Nanobody mutations against a Ruminococcus YolD-like protein

The target is a YolD-like protein from Ruminococcus, possibly a single domain of it. Its site combines a helical stretch, partly acidic and partly hydrophobic, with neighbouring loops. The binder is a 119-residue nanobody. Every structure and binding outcome here is computed, and none comes from measurement.

Target sequence: MSAYDRAAQFSSFNALEGYEDMVGEEAREVGQMETLTESEMEVLNQKINLIADVLEDGHYPVLKFTYFLNDSMKQGGSYVTMTERVRKIDVVGRKIQLFRTVGASKSYMELEMDKIKDISGDLVDFIE

Starting nanobody: QVQLVESGGGLVQAGGSLRLSCAASGYTSSIISMGWYRQAPGKERELVAGIHILSGYSYYADSVKGRFTISRDNAKNTVYLQMNSLKPEDTAVYYCAARLRSDDREVYWGQGTQVTVSS

Co-folded model of the target and the binder:
């Protein structure tokens, strides 16, 4: 299983689907999504606004996202990091679309903004 | 209202260099980014290089990385595009643009300057 046209309910992070098959459900550790402070949420909002600015200019930045993935079999999930090129920000839907290359074809995946813990990279790291 | 004045275009041999400049005037305090775009005949206008004013972050189209450098002088209202190792495919009208921090997200454009790279 990998990233697809579905909402970003799961990603093709190192073919997670294969890893889950090899590790029994009871052995997998899951946690709850962290609640960000008001200050941390403001920092993320500023980073997202800056990303939107350069997207409007026609620049598609490569950034590292710390993102909560729900477990496919248990309640809860875990945080993963992914470094991907940003394609589009959907302000109304509160999603960030990332480019994804799977084999020879190109596709997209969507991250829900509420599941993002952090965004890092040269464009945004000055925001504290 | 912002005005943009470009200069520095012209004809150059392949492998040569040009330096474009763009001076912004008017209500420049609301500018959030400045950059260079280009449009070849029959093609859509595309971003060449930009600079985000607050962060100082510069960004480039993949086709020009390593050859072009955008910079901003100490006055912060003028940007330059140093174009090195020019190729015939760089031939286009180059436009300076400034995007403003406003509800409309307005973009102001210069009139454009022709860059022609002969083989």
């Amino acid at each position: 299983m990998s990233a697809y046209d579905r909402a970003a309910q799961f990603s093709s992070f190192n073919a997670l689907e294969g890893y889950e098959d090899m590790v029994g459900e009871e052995a997998r550790e899951v946690g709850q999504m962290e609640t960000l402070t008001e200050s941390e949420m403001e920092v993320l909002n500023q980073k997202i606004n800056l990303i939107a600015d350069v997207l409007e200019d026609g620049h598609y930045p490569v950034l590292k996202f710390t993102y909560f993935l729900n477990d496919s079999m248990k309640q809860g999930g875990s945080y993963v990091t992914m470094t991907e090129r940003v394609r589009k920000i959907d302000v109304v839907g509160r999603k960030i679309q990332l480019f994804r290359t799977v084999g020879a074809s190109k596709s997209y995946m969507e991250l829900e903004m509420d599941k993002i813990k952090d965004i890092s990279g040269d464009l945004v790291d000055f925001i504290e | 209202q912002v005005q943009l004045v470009e200069s520095g275009g012209g004809l150059v041999q392949a492998g040569g260099s040009l330096r474009l400049s763009c001076a912004a005037s008017g209500y420049t305090s609301s500018i959030i980014s400045m950059g260079w775009y280009r449009q070849a005949p029959g093609k859509e206008r595309e971003l060449v290089a930009g600079i985000h004013i607050l962060s100082g972050y510069s960004y480039y189209a993949d086709s020009v990385k390593g050859r072009f450098t955008i910079s901003r002088d100490n006055a912060k209202n003028t940007v330059y595009l140093q174009m090195n190792s020019l190729k015939p495919e760089d031939t286009a009208v180059y436009y300076c643009a400034a995007r403003l921090r406003s509800d409309d997200r307005e973009v102001y454009w210069g009139q454009g300057t022709q860059v022609t790279v002969s083989s």

Numbering is sequential along each chain, with no antibody scheme applied. The site includes target Q46, L50, D53, V54, E56 and D57 on the helix, and G58, H59, D122, L123 and F126 in loops. Each candidate is made from, and compared with, the working design, meaning the best so far. All mutations are in the binder.

Candidate 1 is I32V, in CDR1, where the isoleucine rests against target D53. In the I32V variant, predicted binding is stronger than in the starting design. Valine keeps that contact with one carbon fewer, while binder R105 loses a salt bridge to target E56. These contacts do not explain the gain. I32V enters the working design.

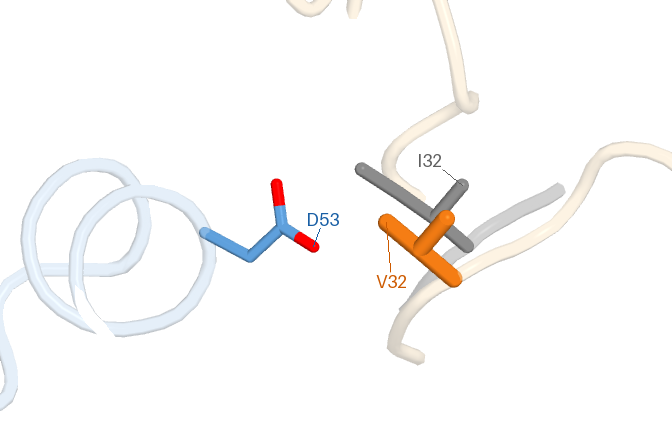
I32V beside target D53, with the old side chain in gray, the new one in orange and target residues in blue. Only one of the repeated predictions is pictured each time, with dashes for its possible hydrogen bonds; the text goes by what most predictions agree on, which may be fewer bonds.

Candidate 2 is S55A, in CDR2, where the serine lies against target L123 and F126. Computed against the working design, the outcome is positive for binding. Alanine keeps both contacts and adds target L50, and binder H52 now touches target D53. A methyl group probably suits this hydrophobic patch better than a hydroxyl, which is costly to shield from water. S55A is carried forward.

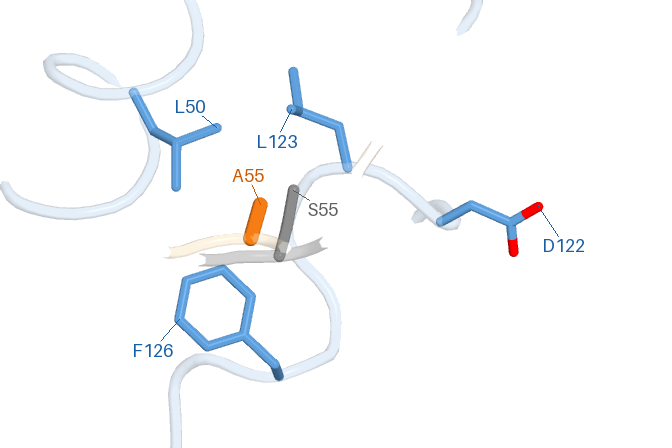
S55A with target L50, D122, L123 and F126.

Candidate 3 is A55V/R105L. Binder A55 touches target L50, L123 and F126. Binder R105, in CDR3, forms a salt bridge with target D53, hydrogen-bonds to the N49 backbone and lies against A52 and E56. Incorporating the pair is expected to reduce affinity sharply. The valine loses target L123, and the leucine retains only target E56. Binder R99 gains a hydrogen bond to the target D53 backbone, but binder H52, L54 and Y57 each lose a contact. The branched valine may push CDR2 out of place, though the two mutations cannot be separated. Neither is kept.

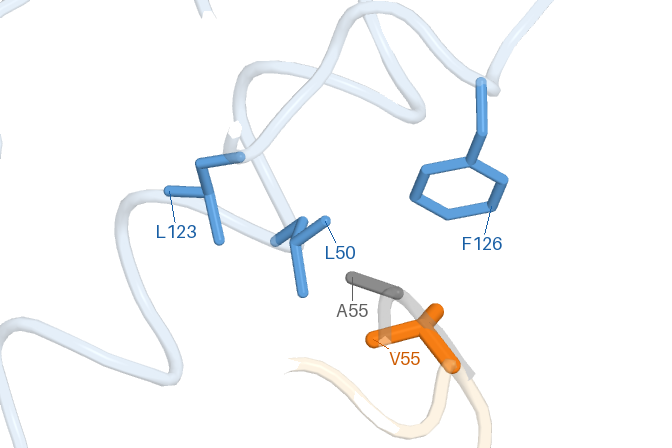
A55V with target L50, L123 and F126.

Candidate 4 is R99E, in CDR3. The arginine forms a salt bridge with target D57, lies along E56 and hydrogen-bonds to its backbone. For R99E, modelled binding worsens greatly. The prediction finds no reliable placement for the nanobody. Glutamate would remove the salt bridge and set a negative charge beside two target carboxylates, a likely source of repulsion. Binder R99 stays.

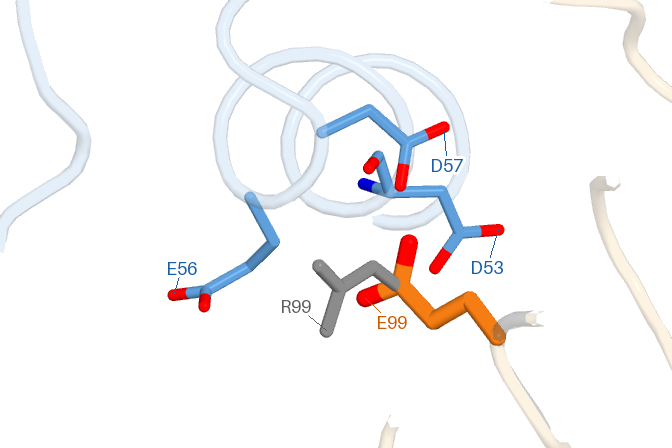
R99E laid onto the earlier design's pose, with target D53, E56 and D57.

Candidate 5 is Y59M, in CDR2. The tyrosine sits against target V54, D57 and H59 and hydrogen-bonds to D57. In this variant, the predicted association is far weaker than in the working design, and no convincing complex emerges. Methionine is hydrophobic but has neither a flat ring nor a hydroxyl, so it probably cannot replace both the packing and the hydrogen bond. The mutation is dropped.

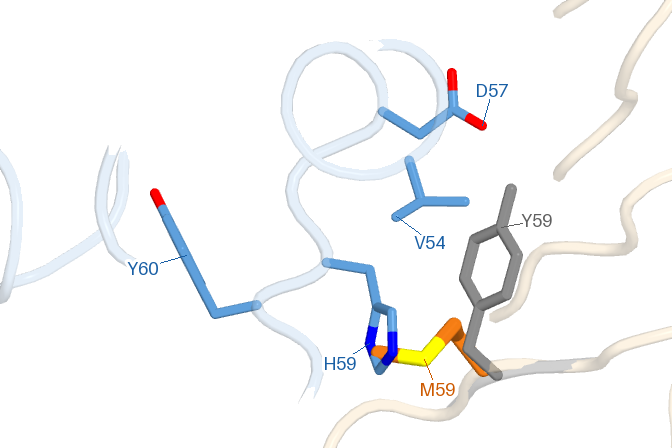
Y59M overlaid on the earlier pose, with target V54, D57, H59 and Y60.

Candidate 6 is V32I/Y59R. Binder V32 only grazes target D53, while binder Y59 contacts target V54, D57 and H59. Computed against the working design, the outcome is strongly negative for binding, and the nanobody's position is uncertain. Isoleucine was compatible with a complex at the start, so loss of the tyrosine is the likelier cause, although it is not isolated here. Arginine could in principle pair with target D57, but may pack less well than the ring. Both are discarded.

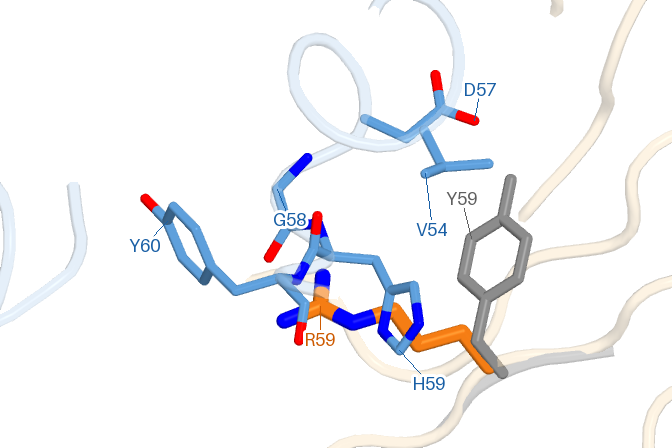
Y59R overlaid on the earlier pose, with target V54, D57, G58, H59 and Y60.

Candidate 7 is L54R/R105N. Binder L54, in CDR2, leans on target F126. Binder R105 has its salt bridge to target D53 and contacts with N49, A52 and E56. Incorporating these mutations is predicted to boost affinity. The new arginine still lies against target F126 and adds a hydrogen bond to Q46, while the asparagine makes no consistent target contact. Arginine's long chain and polar tip plausibly suit this mixed surface, but neither mutation can be credited alone. Both join the working design, so the salt bridge from binder 105 appears dispensable in this combination.

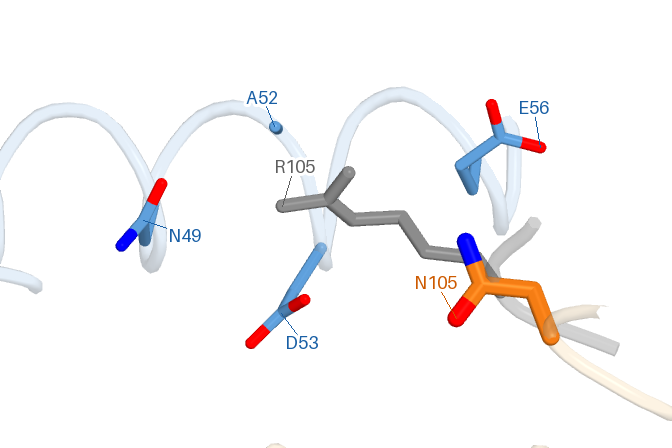
R105N with target N49, A52, D53 and E56.

Candidate 8 is Y57M, in CDR2. The tyrosine hydrogen-bonds to target H59 and rests on H59, D122 and L123. With Y57M, computed binding worsens substantially. Methionine touches target L123 and F126 but loses H59 and D122. The tyrosine seems to bridge the two target loops, and hydrophobic contact with just one is apparently a poor substitute. Binder Y57 is retained.

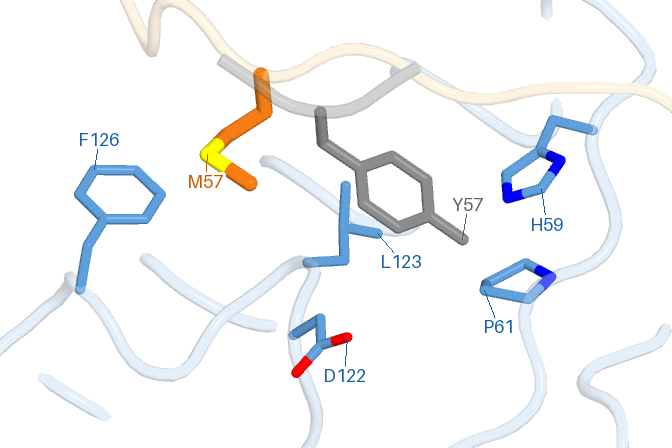
Y57M with target H59, P61, D122, L123 and F126.

Candidate 9 is H52D, in CDR2. The histidine lies across target L50, D53 and V54 and hydrogen-bonds to D53. The H52D variant is predicted to hold the target far more weakly than the working design does, and it yields no dependable binding arrangement. Losing the ring probably costs packing against the helix, and a carboxylate facing target D53 may add repulsion. The working design is unchanged.

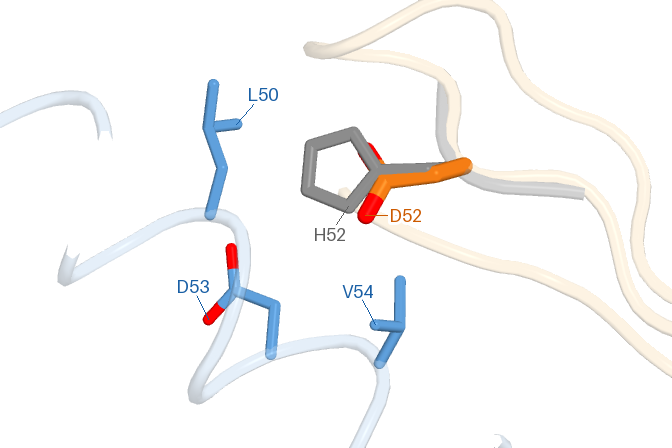
H52D overlaid on the earlier pose, with target L50, D53 and V54.

Candidate 10 is H52R, replacing the same histidine on target L50, D53 and V54. Computed against the working design, the outcome is negative for binding. Arginine keeps target L50 and V54 and forms a salt bridge with D53, and binder Y37 and L47 gain contacts with target D57. However, binder V32 loses target D53, and the hydrogen bonds from binder S33 to target D57 and binder R54 to target Q46 disappear. The charge is complementary, but the longer side chain seems to shift the surrounding interface. H52R is not adopted.

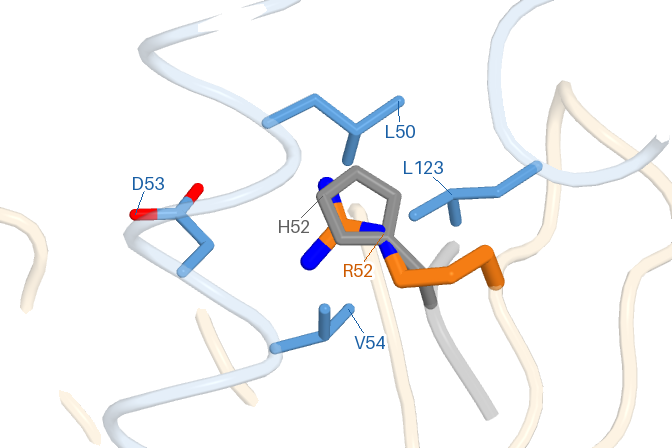
H52R with target L50, D53, V54 and L123.

Candidate 11 is Y59L. The binder tyrosine covers target V54 and H59 and hydrogen-bonds to D57. Incorporating leucine is expected to reduce affinity severely, and the model cannot place the nanobody with confidence. As with methionine, a purely hydrophobic side chain offers target D57 no partner and probably fits less well than the ring. The tyrosine stays.

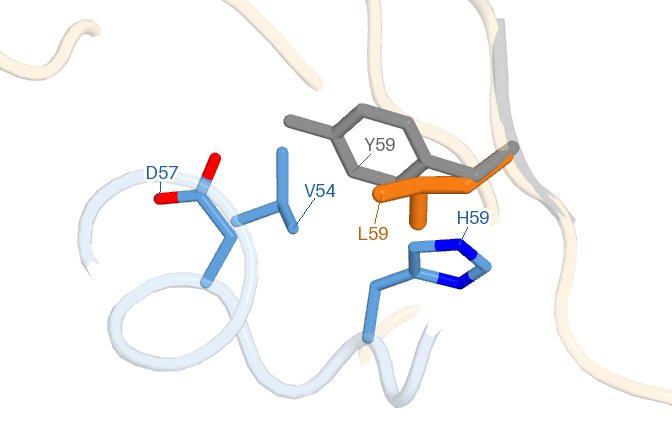
Y59L overlaid on the earlier pose, with target V54, D57 and H59.

Candidate 12 is A55S, restoring the original serine where the binder alanine now touches target F126. For this mutation, predicted binding worsens by a wide margin. Serine also touches F126, so the contacts do not account for the size of the drop. The direction agrees with candidate 2, again suggesting that a hydroxyl is unwelcome on this hydrophobic patch. Alanine is kept.

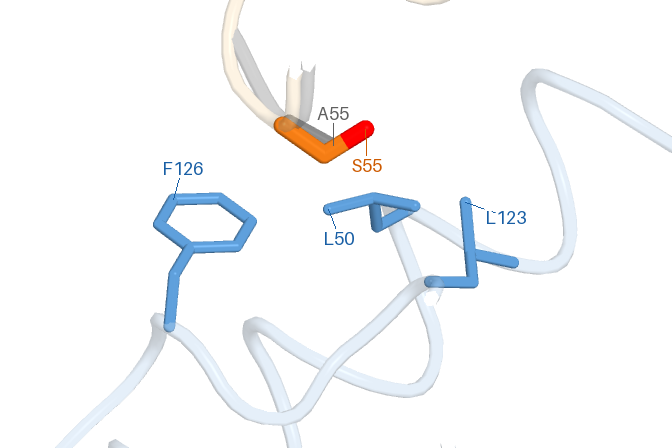
A55S with target L50, L123 and F126.

Candidate 13 is R54V. The binder arginine hydrogen-bonds to target Q46 and lies against F126. In the R54V variant, modelled binding is much weaker than in the working design. The valine has no lasting contact with the target, although binder A55 picks up target L50. Valine is probably too short to reach F126, as leucine and arginine both do, and its side chain cannot hydrogen-bond. Binder R54 remains.

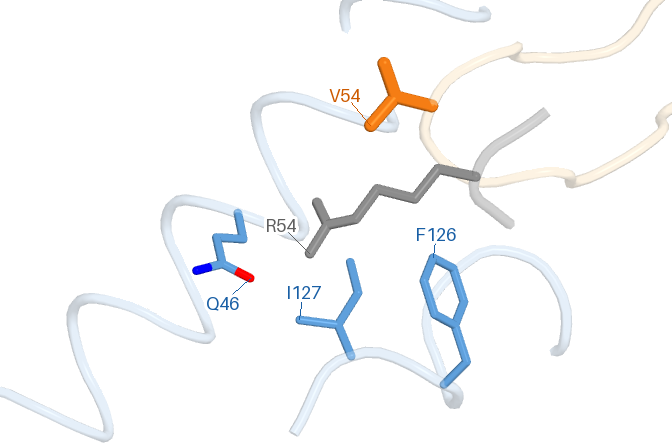
R54V with target Q46, F126 and I127.

Candidate 14 is H52P, at the binder histidine that spans target L50, D53 and V54. Computed against the working design, the outcome is heavily negative for binding, with no well-defined complex. Proline lacks the histidine's reach and its hydrogen bond to target D53, and it may also distort the CDR2 backbone. It is set aside.

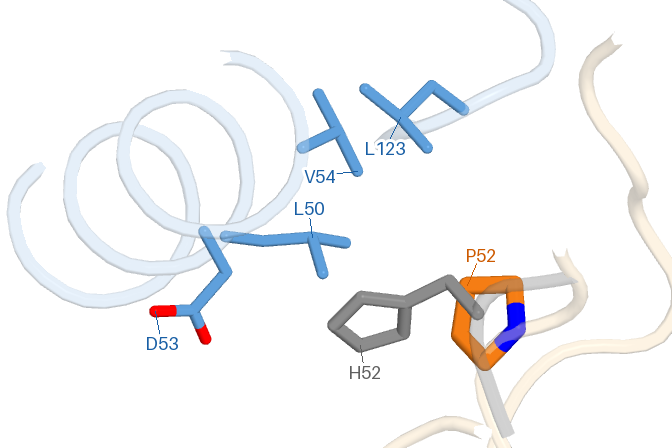
H52P with target L50, D53, V54 and L123.

Candidate 15 is H52N, again replacing the ring that packs against target L50, D53 and V54 and hydrogen-bonds to D53. Incorporating asparagine is predicted to reduce affinity greatly. It only brushes those three residues, and the hydrogen bond is gone. Polarity alone seems insufficient, and the substitutions here together suggest that histidine's size and flat shape matter. Binder H52 stays.

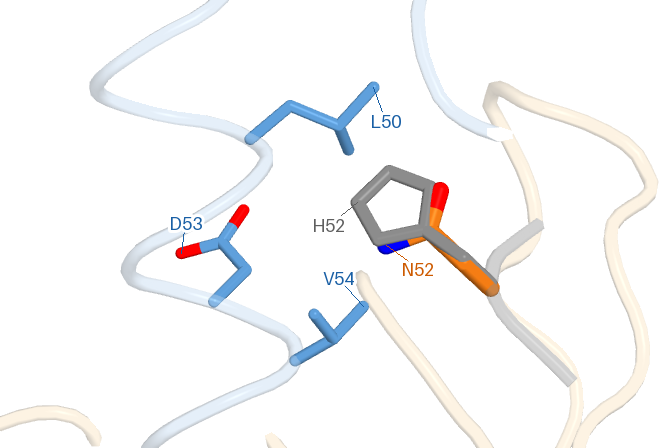
H52N with target L50, D53 and V54.

Candidate 16 is V32P/Y59K. Binder V32 rests on target D53, and binder Y59 contacts target V54 and H59 and hydrogen-bonds to D57. With this pair, computed binding worsens drastically, and no credible pose is found. Proline may disturb CDR1, and lysine lacks the tyrosine's ring. Their effects are not separable, but the result matches every earlier replacement of binder Y59. Neither is carried forward.

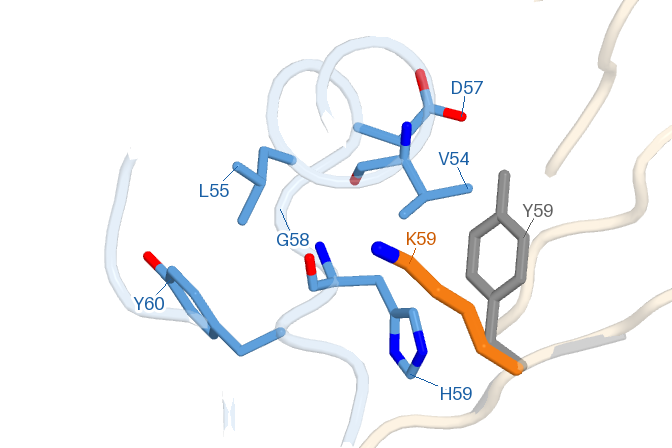
Y59K overlaid on the earlier pose, with target V54, L55, D57, G58, H59 and Y60.

Candidate 17 is Y57R/R99I. Binder Y57 hydrogen-bonds to target H59 and also touches D122 and L123. Binder R99 pairs with target D57 and contacts E56, including its backbone. In this variant, predicted binding is far weaker than in the working design, and the complex is poorly defined. The pair removes a bridging ring and a salt bridge at once. Both positions were sensitive to single changes, so either could be responsible. The working design stands.

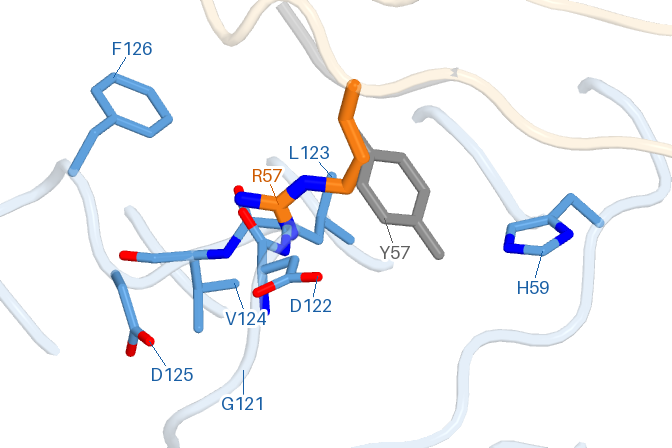
Y57R overlaid on the earlier pose, with target H59 and the stretch from G121 to F126.

The best design overall is candidate 7, which carries I32V/L54R/S55A/R105N relative to the start. It is predicted to bind far better than the starting nanobody, and its interface is modelled with confidence.

Final nanobody: QVQLVESGGGLVQAGGSLRLSCAASGYTSSIVSMGWYRQAPGKERELVAGIHIRAGYSYYADSVKGRFTISRDNAKNTVYLQMNSLKPEDTAVYYCAARLRSDDNEVYWGQGTQVTVSS

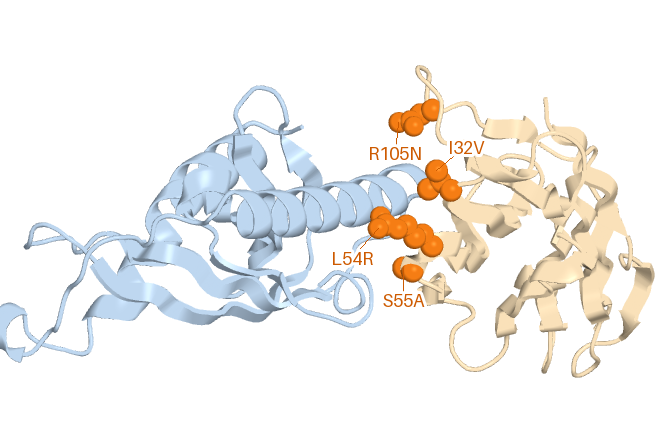
The whole final complex, with the target in pale blue, the binder in pale orange and side chains that differ from the start as orange spheres.

For this target, the predictions favor a binder that meets the acidic helix with well-fitted polar partners and covers the nearby hydrophobic surface with rings. Binder H52 spans target L50, D53 and V54. Binder Y57 links target H59 to D122 and L123, binder Y59 covers target V54 and H59 while bonding to D57, and binder R99 supplies the positive charge beside target E56 and D57. Every candidate that replaces one of these four has weaker predicted binding. Binder S33, Y37 and L47 add contacts along target D57 to H59 but are never varied.

Around that core, the predictions favor small, nonpolar alanine at binder 55, a long side chain at binder 54 that reaches target F126 and ideally Q46, and valine over isoleucine at binder 32. A salt bridge from binder 105 appears optional. They disfavor acidic residues facing the target's carboxylates, a hydroxyl at binder 55, a short side chain at binder 54, and trading the interface rings for aliphatic or charged side chains, even when the new charge complements the target.